Scientist: The target surface this nanobody covers is mostly loop, with a few helix and strand residues at its edges. It mixes greasy spots with charges of both signs. The target is an anti-anti-sigma factor from Micromonospora pattaloongensis, possibly one domain of it. Here are the starting sequences, with residues numbered straight along each chain.
Target: MGATTKSTVPLVEVAITDDIDTAAVPALTATFTEILSLRPHRVVVDLAECRGLDAAGVGMLLDVHRRLWRDGALLTLRSPTPRLRRILDLARVGHVLHIAADDGETP
Starting nanobody: QVQLVESGGGLVQVGGSLRLSCVVSGSVSRIFGMGWYRQAPGKRREMVADILPPGRTNYAGSVKGRFTISRDNAKKTSYLQMNNVKPEDTGVYYCRLESYNDYWGQGTQVTVSS

Computed backbone of the complex, before any changes:
Amino acid sequence: MGATTKSTVPLVEVAITDDIDTAAVPALTATFTEILSLRPHRVVVDLAECRGLDAAGVGMLLDVHRRLWRDGALLTLRSPTPRLRRILDLARVGHVLHIAADDGETP
Amino acid sequence: QVQLVESGGGLVQVGGSLRLSCVVSGSVSRIFGMGWYRQAPGKRREMVADILPPGRTNYAGSVKGRFTISRDNAKKTSYLQMNNVKPEDTGVYYCRLESYNDYWGQGTQVTVSS
Repeated sequence: MGATTKSTVPLVEVAITDDIDTAAVPALTATFTEILSLRPHRVVVDLAECRGLDAAGVGMLLDVHRRLWRDGALLTLRSPTPRLRRILDLARVGHVLHIAADDGETP
Repeated sequence: QVQLVESGGGLVQVGGSLRLSCVVSGSVSRIFGMGWYRQAPGKRREMVADILPPGRTNYAGSVKGRFTISRDNAKKTSYLQMNNVKPEDTGVYYCRLESYNDYWGQGTQVTVSS
């Protein structure tokens, strides 16, 4: 449960396999709130299986970023599909959100 | 085009010190973080250190207390100060830049000799 506090962790990875949209935002926000309670250095959201993203979803991701940034931590979006990458580009979030390629572990 | 150029590698005796530098050239939208990774022969590339705003650092357990990462935002440069080096620190050291995209340098060799 999200109420159990643990020692700080260097990395948390979350795979999102469904839409990040208005309907999903409340549940995802609760999930990220639990993740942030762990005081991670980095949070990686794997978007390889994520099918959709709307304005509410982008807003939620920006809020997660701001909360992590305040703690000196970084949110990374990994491997968005071409469709999601296009949505993120149109939202002009490249100066705020870190987006990594799907093979960012090695060059 | 964005390029990362590592420098400062070379031969160093056990117990000695070495300072690596990584200079970013080209235009990037924003720098979220910088880091150093290393790869020894026959091993996988591993994280050594990284630094995120507002200066929060993270280190591999094997280097904590011996290595220090820092950055100079005006020069778009990251530094890795390696003190009290050990033979197991031998490897190719790669700089990583986290911006809207990830960027990697070509690497600089560090060899620790007795």

Colleague: Everything said here about binding comes from computed structure predictions; nothing has been measured. On the target, the greasy part includes Trp69, Leu74, Val96 and Leu97. Arg39 and Arg42 bring positive charge, Asp71 and Asp102 negative. The starting complex has no placement the model trusts, so its contacts can't be read.

Scientist: Then the start is our first incumbent. Take Asn101Gly, in CDR3, which removes a polar side chain. What Asn101 touched is unknown. How does the variant fare?

Colleague: It is predicted to bind about as well as the start, so the incumbent stays. Gly101 only grazes the target's His98 and Ile99, and a residue with no side chain has little to offer them.

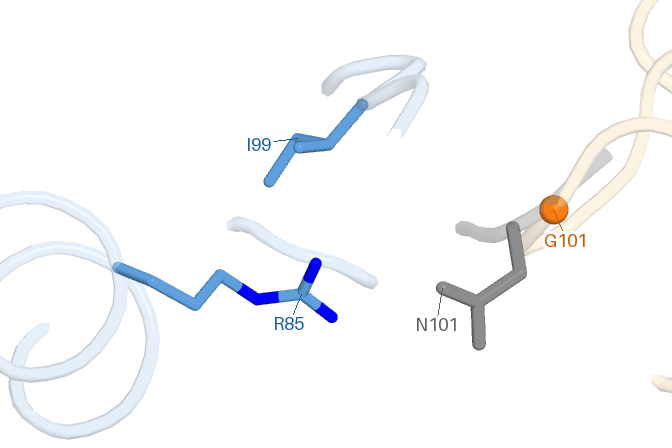
Asn101Gly in close-up, old side chain gray, new one orange, and target residues Arg85 and Ile99 blue. In every panel, a dashed line is a polar contact in that particular model; a bond that most other predictions lack is treated as absent in the text.

Scientist: Next is Gly33Ala in CDR1, which adds a single methyl group. Again, there are no trusted contacts for the old residue.

Colleague: No real change is predicted, and the start remains the incumbent. The new complex isn't placed reliably either, so the contacts offer no explanation.

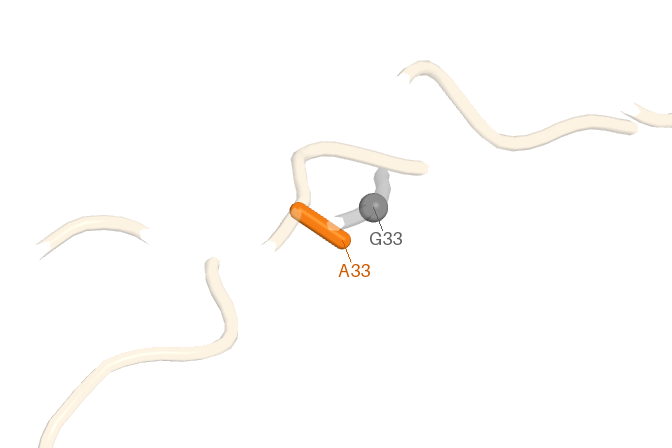
Gly33Ala in close-up, with no target residue near enough to be drawn.

Scientist: What about Phe32Ile, also in CDR1? It trades an aromatic ring for a branched aliphatic chain, and Phe32's partners are still unknown.

Colleague: This one is predicted to bind worse than the start and is dropped. No reliable pose shows why; losing the flat ring may matter.

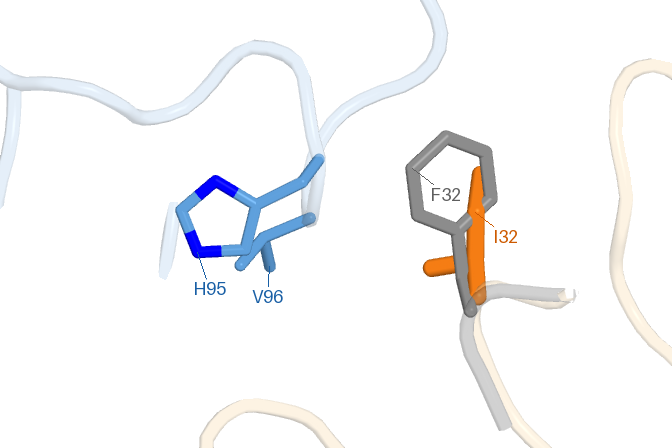
Phe32Ile in close-up, the old binder laid onto the new pose, with target residues His95 and Val96.

Scientist: Now CDR2: Asn58Gly takes away a polar side chain whose contacts in the start can't be read.

Colleague: The modelled interface improves, so Asn58Gly is carried forward and this variant becomes the incumbent. Gly58 itself only brushes the target's His41. The gain may come from freeing space rather than from any new grip.

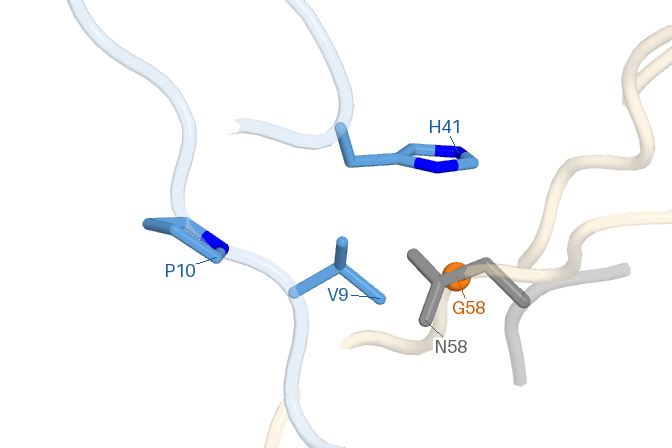
Asn58Gly in close-up, with target residues Val9, Pro10 and His41.

Scientist: With Gly58 in place, contacts can be read. Asp102 in CDR3 hydrogen-bonds to the target's His98. What does Asp102Tyr do, swapping a small acid for a large aromatic?

Colleague: It is predicted to weaken binding, and the incumbent holds. The new pose isn't dependable, so Tyr102's contacts are unknown. Losing the acid that pairs with His98 is a likely cause.

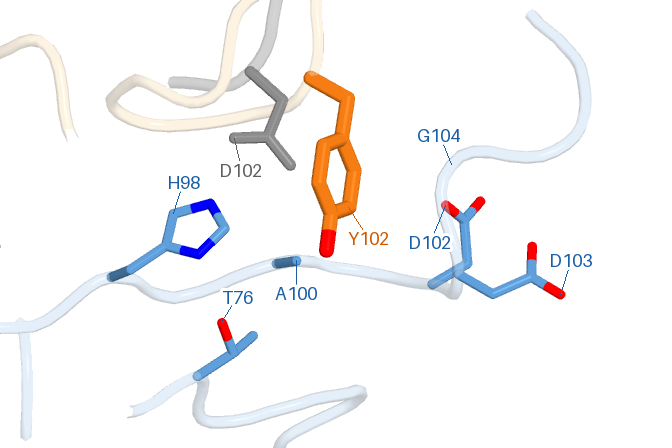
Asp102Tyr in close-up, with target residues Thr76, His98, Ala100, Asp102, Asp103 and Gly104.

Scientist: Arg96, in CDR3 too, lightly touches His98, Ala100, Asp102 and Asp103 on the target. Arg96Leu removes its positive charge beside those two acids.

Colleague: Predicted binding stays level, and the incumbent is kept. Leu96 makes no steady contact with the target. Elsewhere, the binder's Tyr37 and Trp104 no longer pack on the target's Gly104, and Arg45 loses a hydrogen bond to that glycine's backbone. The contacts alone don't explain why so little changes, though Arg96's own touch was slight.

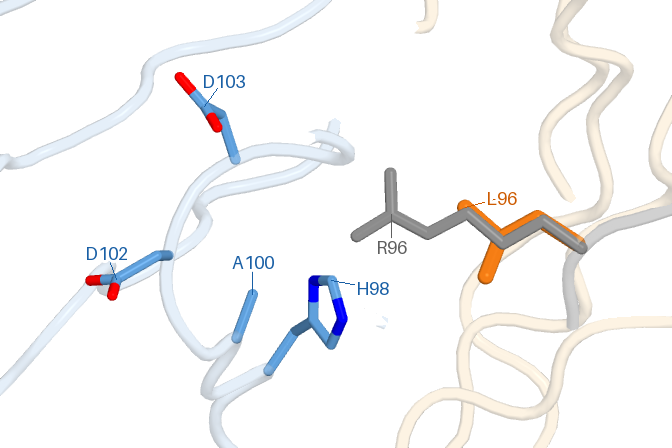
Arg96Leu in close-up, with target residues His98, Ala100, Asp102 and Asp103.

Scientist: Back to Phe32, whose partners are now visible: it packs on the target's Trp69, Leu74, Val96, Leu97 and His98. Phe32Tyr keeps the ring and adds a hydroxyl.

Colleague: Much worse binding is predicted, so Phe32 stays. The model finds no dependable placement for the variant. A polar hydroxyl probably sits poorly among such greasy neighbours.

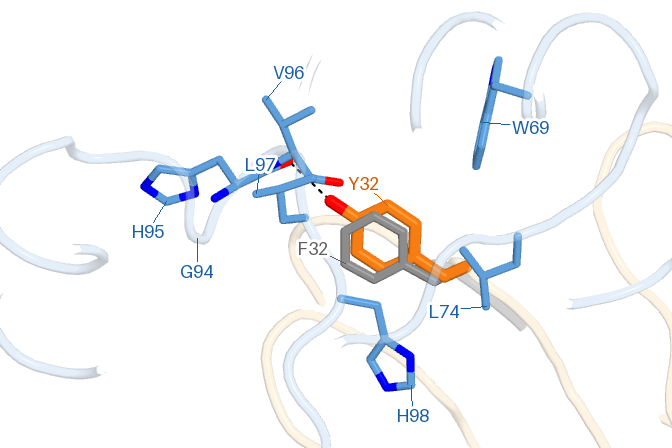
Phe32Tyr in close-up, with target residues Trp69, Leu74, Gly94, His95, Val96, Leu97 and His98.

Scientist: Arg30, nearby in CDR1, reaches out with its side chain to hydrogen-bond the backbone of the target's His95. Would Arg30Asn, shorter and uncharged but still polar, do the same job?

Colleague: The modelled interface deteriorates, and the incumbent stands. No trustworthy contacts remain to inspect. Asparagine can hydrogen-bond, but it may be too short to reach.

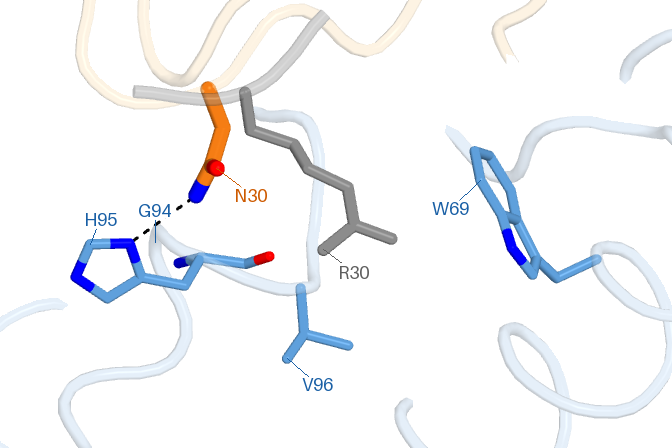
Arg30Asn in close-up, with target residues Trp69, Gly94, His95 and Val96.

Scientist: In CDR2, Leu52 packs on His41, Ala73 and Leu74 of the target. Leu52Tyr puts a bulkier, partly polar ring there.

Colleague: That swap is predicted to weaken binding badly, and it is rejected. Its pose is too uncertain to read. The ring may simply be too large for the space leucine fills.

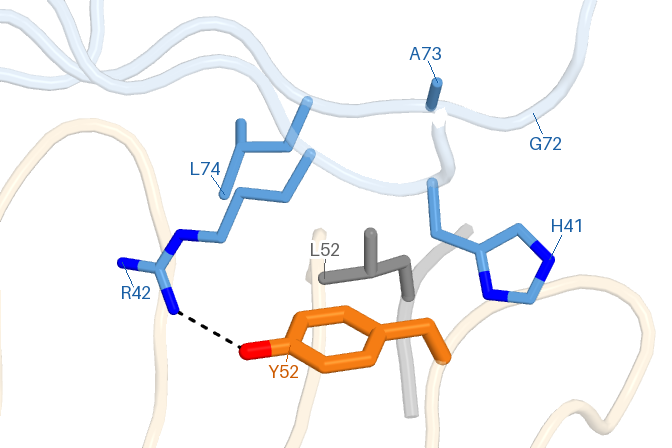
Leu52Tyr in close-up, with target residues His41, Arg42, Gly72, Ala73 and Leu74.

Scientist: Asp102 again, with its hydrogen bond to the target's His98. This time it is Asp102His, which can still hydrogen-bond but is no longer an acid.

Colleague: The variant is predicted to bind much worse than the incumbent, which remains. The model gives no firm pose. As with tyrosine, the negative charge is gone, and now one histidine would face another.

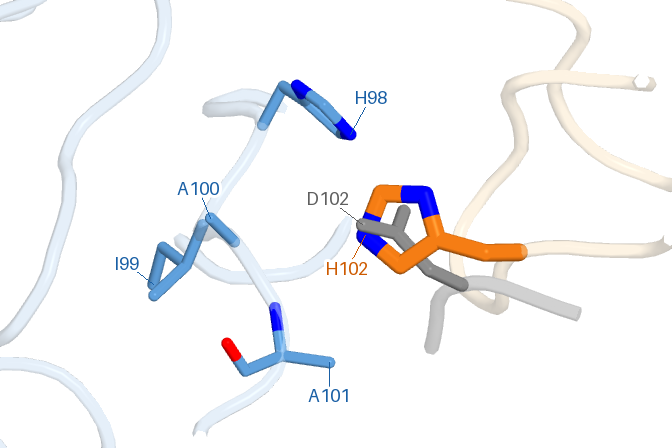
Asp102His in close-up, with target residues His98, Ile99, Ala100 and Ala101.

Scientist: And Leu52Ser? It replaces the leucine that packs on His41, Ala73 and Leu74 with something small and polar.

Colleague: Worse again, by prediction, so Leu52 is retained. The contacts can't be trusted in the new complex, but serine has too little greasy surface to replace what leucine offers.

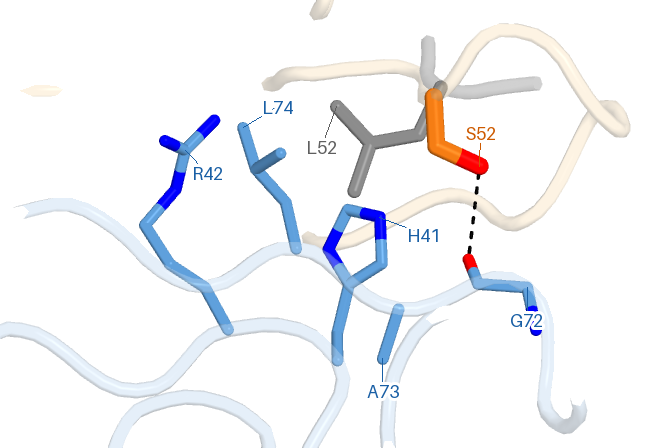
Leu52Ser in close-up, with target residues His41, Arg42, Gly72, Ala73 and Leu74.

Scientist: Arg30Met keeps a long side chain but gives up the charge, and with it the means to hydrogen-bond His95's backbone as Arg30 does.

Colleague: A large loss in binding is predicted, and the incumbent stays. No settled pose emerges. Taken with Arg30Asn, this suggests the position needs both length and a polar end.

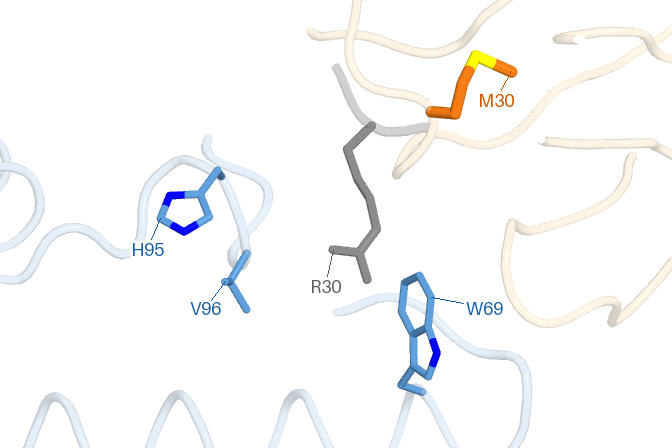
Arg30Met in close-up, with target residues Trp69, His95 and Val96.

Scientist: Phe32Pro swaps the ring that packs on Trp69, Leu74, Val96, Leu97 and His98 for a small, rigid residue.

Colleague: The modelled interface deteriorates sharply, so phenylalanine is kept. Nothing reliable can be said about Pro32's contacts. It is greasy, but it has no aromatic ring and less surface to offer.

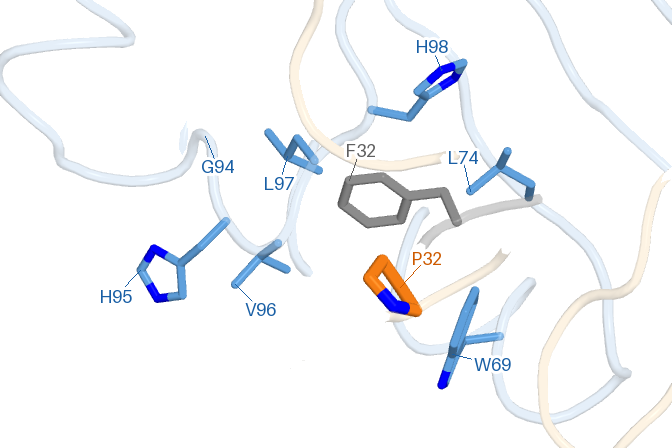
Phe32Pro in close-up, with target residues Trp69, Leu74, Gly94, His95, Val96, Leu97 and His98.

Scientist: Then Phe32His, at the same spot with the same five partners, keeps an aromatic ring but makes it smaller and polar.

Colleague: It is predicted to bind worse than the incumbent and goes no further. The pose is again unsettled. An aromatic ring alone doesn't seem to be enough; it probably has to be greasy as well.

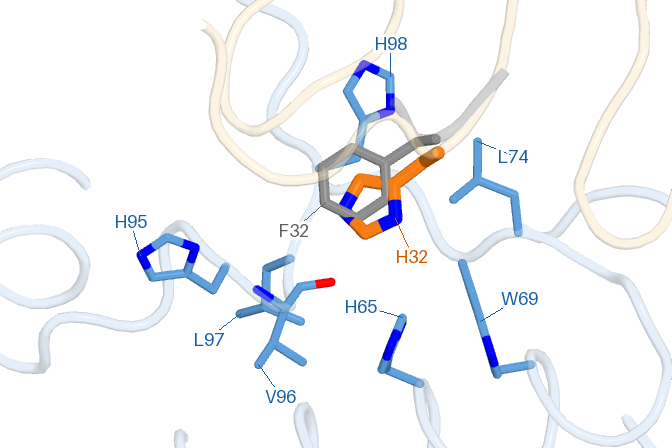
Phe32His in close-up, with target residues His65, Trp69, Leu74, His95, Val96, Leu97 and His98.

Scientist: Leu52Ile is the mildest change yet at the residue packing on His41, Ala73 and Leu74: same atoms, different branching.

Colleague: Even so, weaker binding is predicted, and Leu52 stays. The variant has no pose worth reading. Since size and greasiness are nearly unchanged, side-chain shape may be what counts.

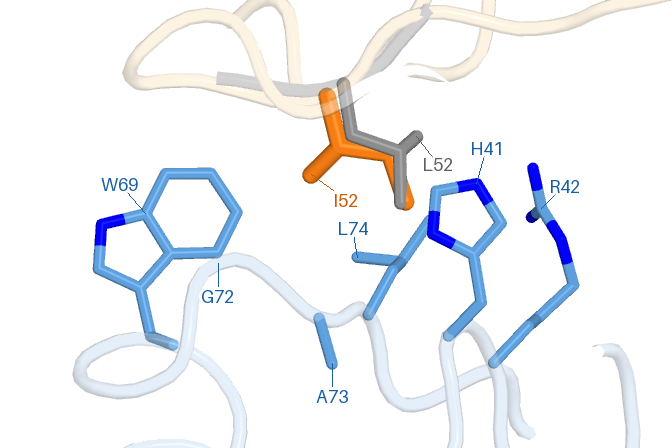
Leu52Ile in close-up, with target residues His41, Arg42, Trp69, Gly72, Ala73 and Leu74.

Scientist: Next door in CDR2, Pro53 packs on the target's Trp69. Pro53Ala leaves a smaller, less rigid residue.

Colleague: Here binding is predicted to strengthen greatly. Pro53Ala joins Asn58Gly in the new incumbent. Ala53 still packs on Trp69, and Pro54 now does too. Asp50 packs on His41, and Arg45 hydrogen-bonds to Thr106's backbone. In exchange, Phe32 leaves Trp69, and Arg56 loses a hydrogen bond to Pro40's backbone. A smaller residue may let the neighbouring loop sit closer.

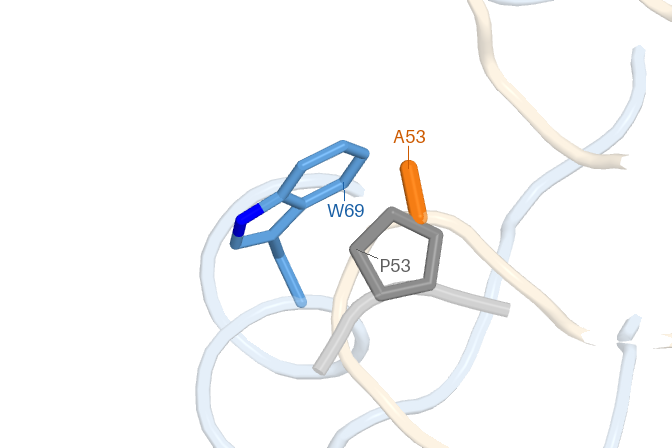
Pro53Ala in close-up, with target residue Trp69.

Scientist: Pro54 now packs on Trp69, Gly72 and Ala73. What happens with Pro54Val, still greasy but without proline's ring?

Colleague: It is predicted to bind much worse than the new incumbent, so Pro54 stays. Val54 keeps Trp69 and Gly72 but loses Ala73. Arg56 loses its salt bridge with the target's Asp71, though it also moves away from the like-charged Arg39, and Arg45 drops its bond to Thr106. New CDR3 contacts with Arg85, Ile99 and Ala100 don't make up for this. The lost salt bridge is a plausible reason.

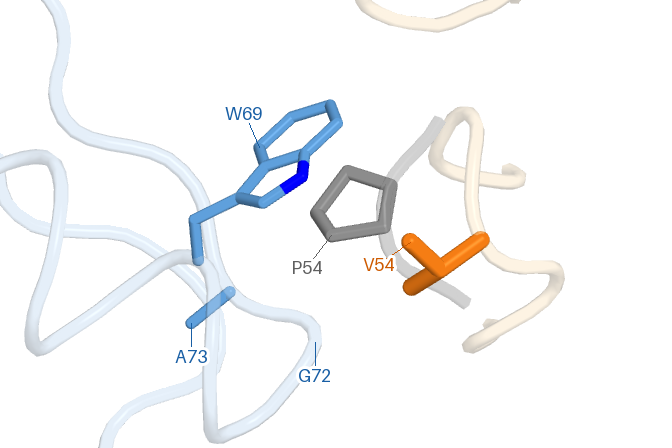
Pro54Val in close-up, with target residues Trp69, Gly72 and Ala73.

Scientist: And Gly58His? Gly58 merely brushes His41, so a ring there could reach more of the target.

Colleague: It does reach more, yet much worse binding is predicted, and glycine is kept. His58 packs on Pro10 and His41, and Arg56 regains its hydrogen bond to Pro40's backbone. But Arg45 loses Thr106, and Trp104 comes off Gly104. Bulk at this position probably disturbs the fit elsewhere.

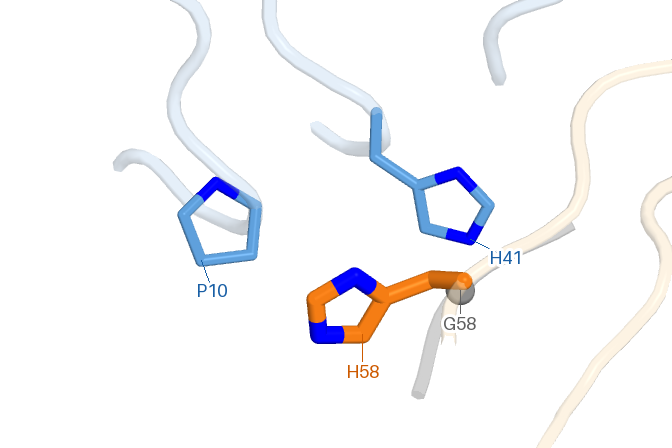
Gly58His in close-up, with target residues Pro10 and His41.

Scientist: So which design stands at the end?

Colleague: The incumbent with Asn58Gly + Pro53Ala, predicted to bind much better than the start, though confidence in its modelled interface is only moderate.
Final nanobody: QVQLVESGGGLVQVGGSLRLSCVVSGSVSRIFGMGWYRQAPGKRREMVADILAPGRTGYAGSVKGRFTISRDNAKKTSYLQMNNVKPEDTGVYYCRLESYNDYWGQGTQVTVSS

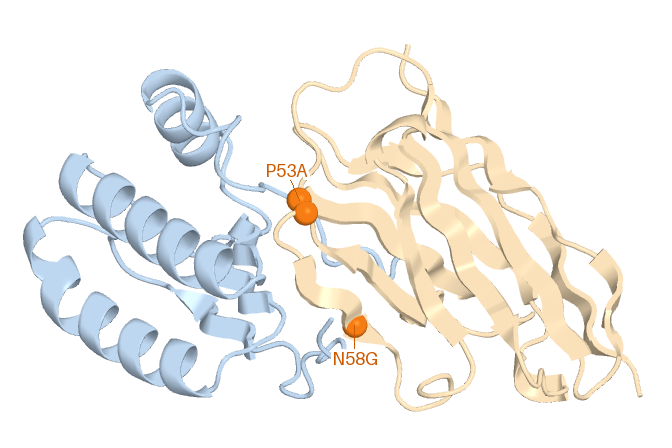
The whole final complex, target pale blue and binder pale orange, with the side chains that differ from the start as orange spheres.

Scientist: What does this target want from a binder, then?

Colleague: The predictions favor a greasy aromatic at binder position 32, against Leu74, Val96 and Leu97: phenylalanine outranks isoleucine, tyrosine, proline and histidine. At 52 they favor leucine itself, since tyrosine, serine and isoleucine all fall short. Position 30 wants a long side chain that can hydrogen-bond His95's backbone, and 102 wants an acid for His98.

Scientist: And the rest of CDR2?

Colleague: Small residues at 53 and 58, with proline kept at 54 against Trp69, Gly72 and Ala73. Bulk at 58 is best avoided, even when it adds contacts. The final model also pairs Arg56 with Asp71, and Asp50 and Glu98 with Arg42. Those charges look worth keeping, but no swap tests them directly. Positions 33, 96 and 101 seem more forgiving, on the evidence of one swap each.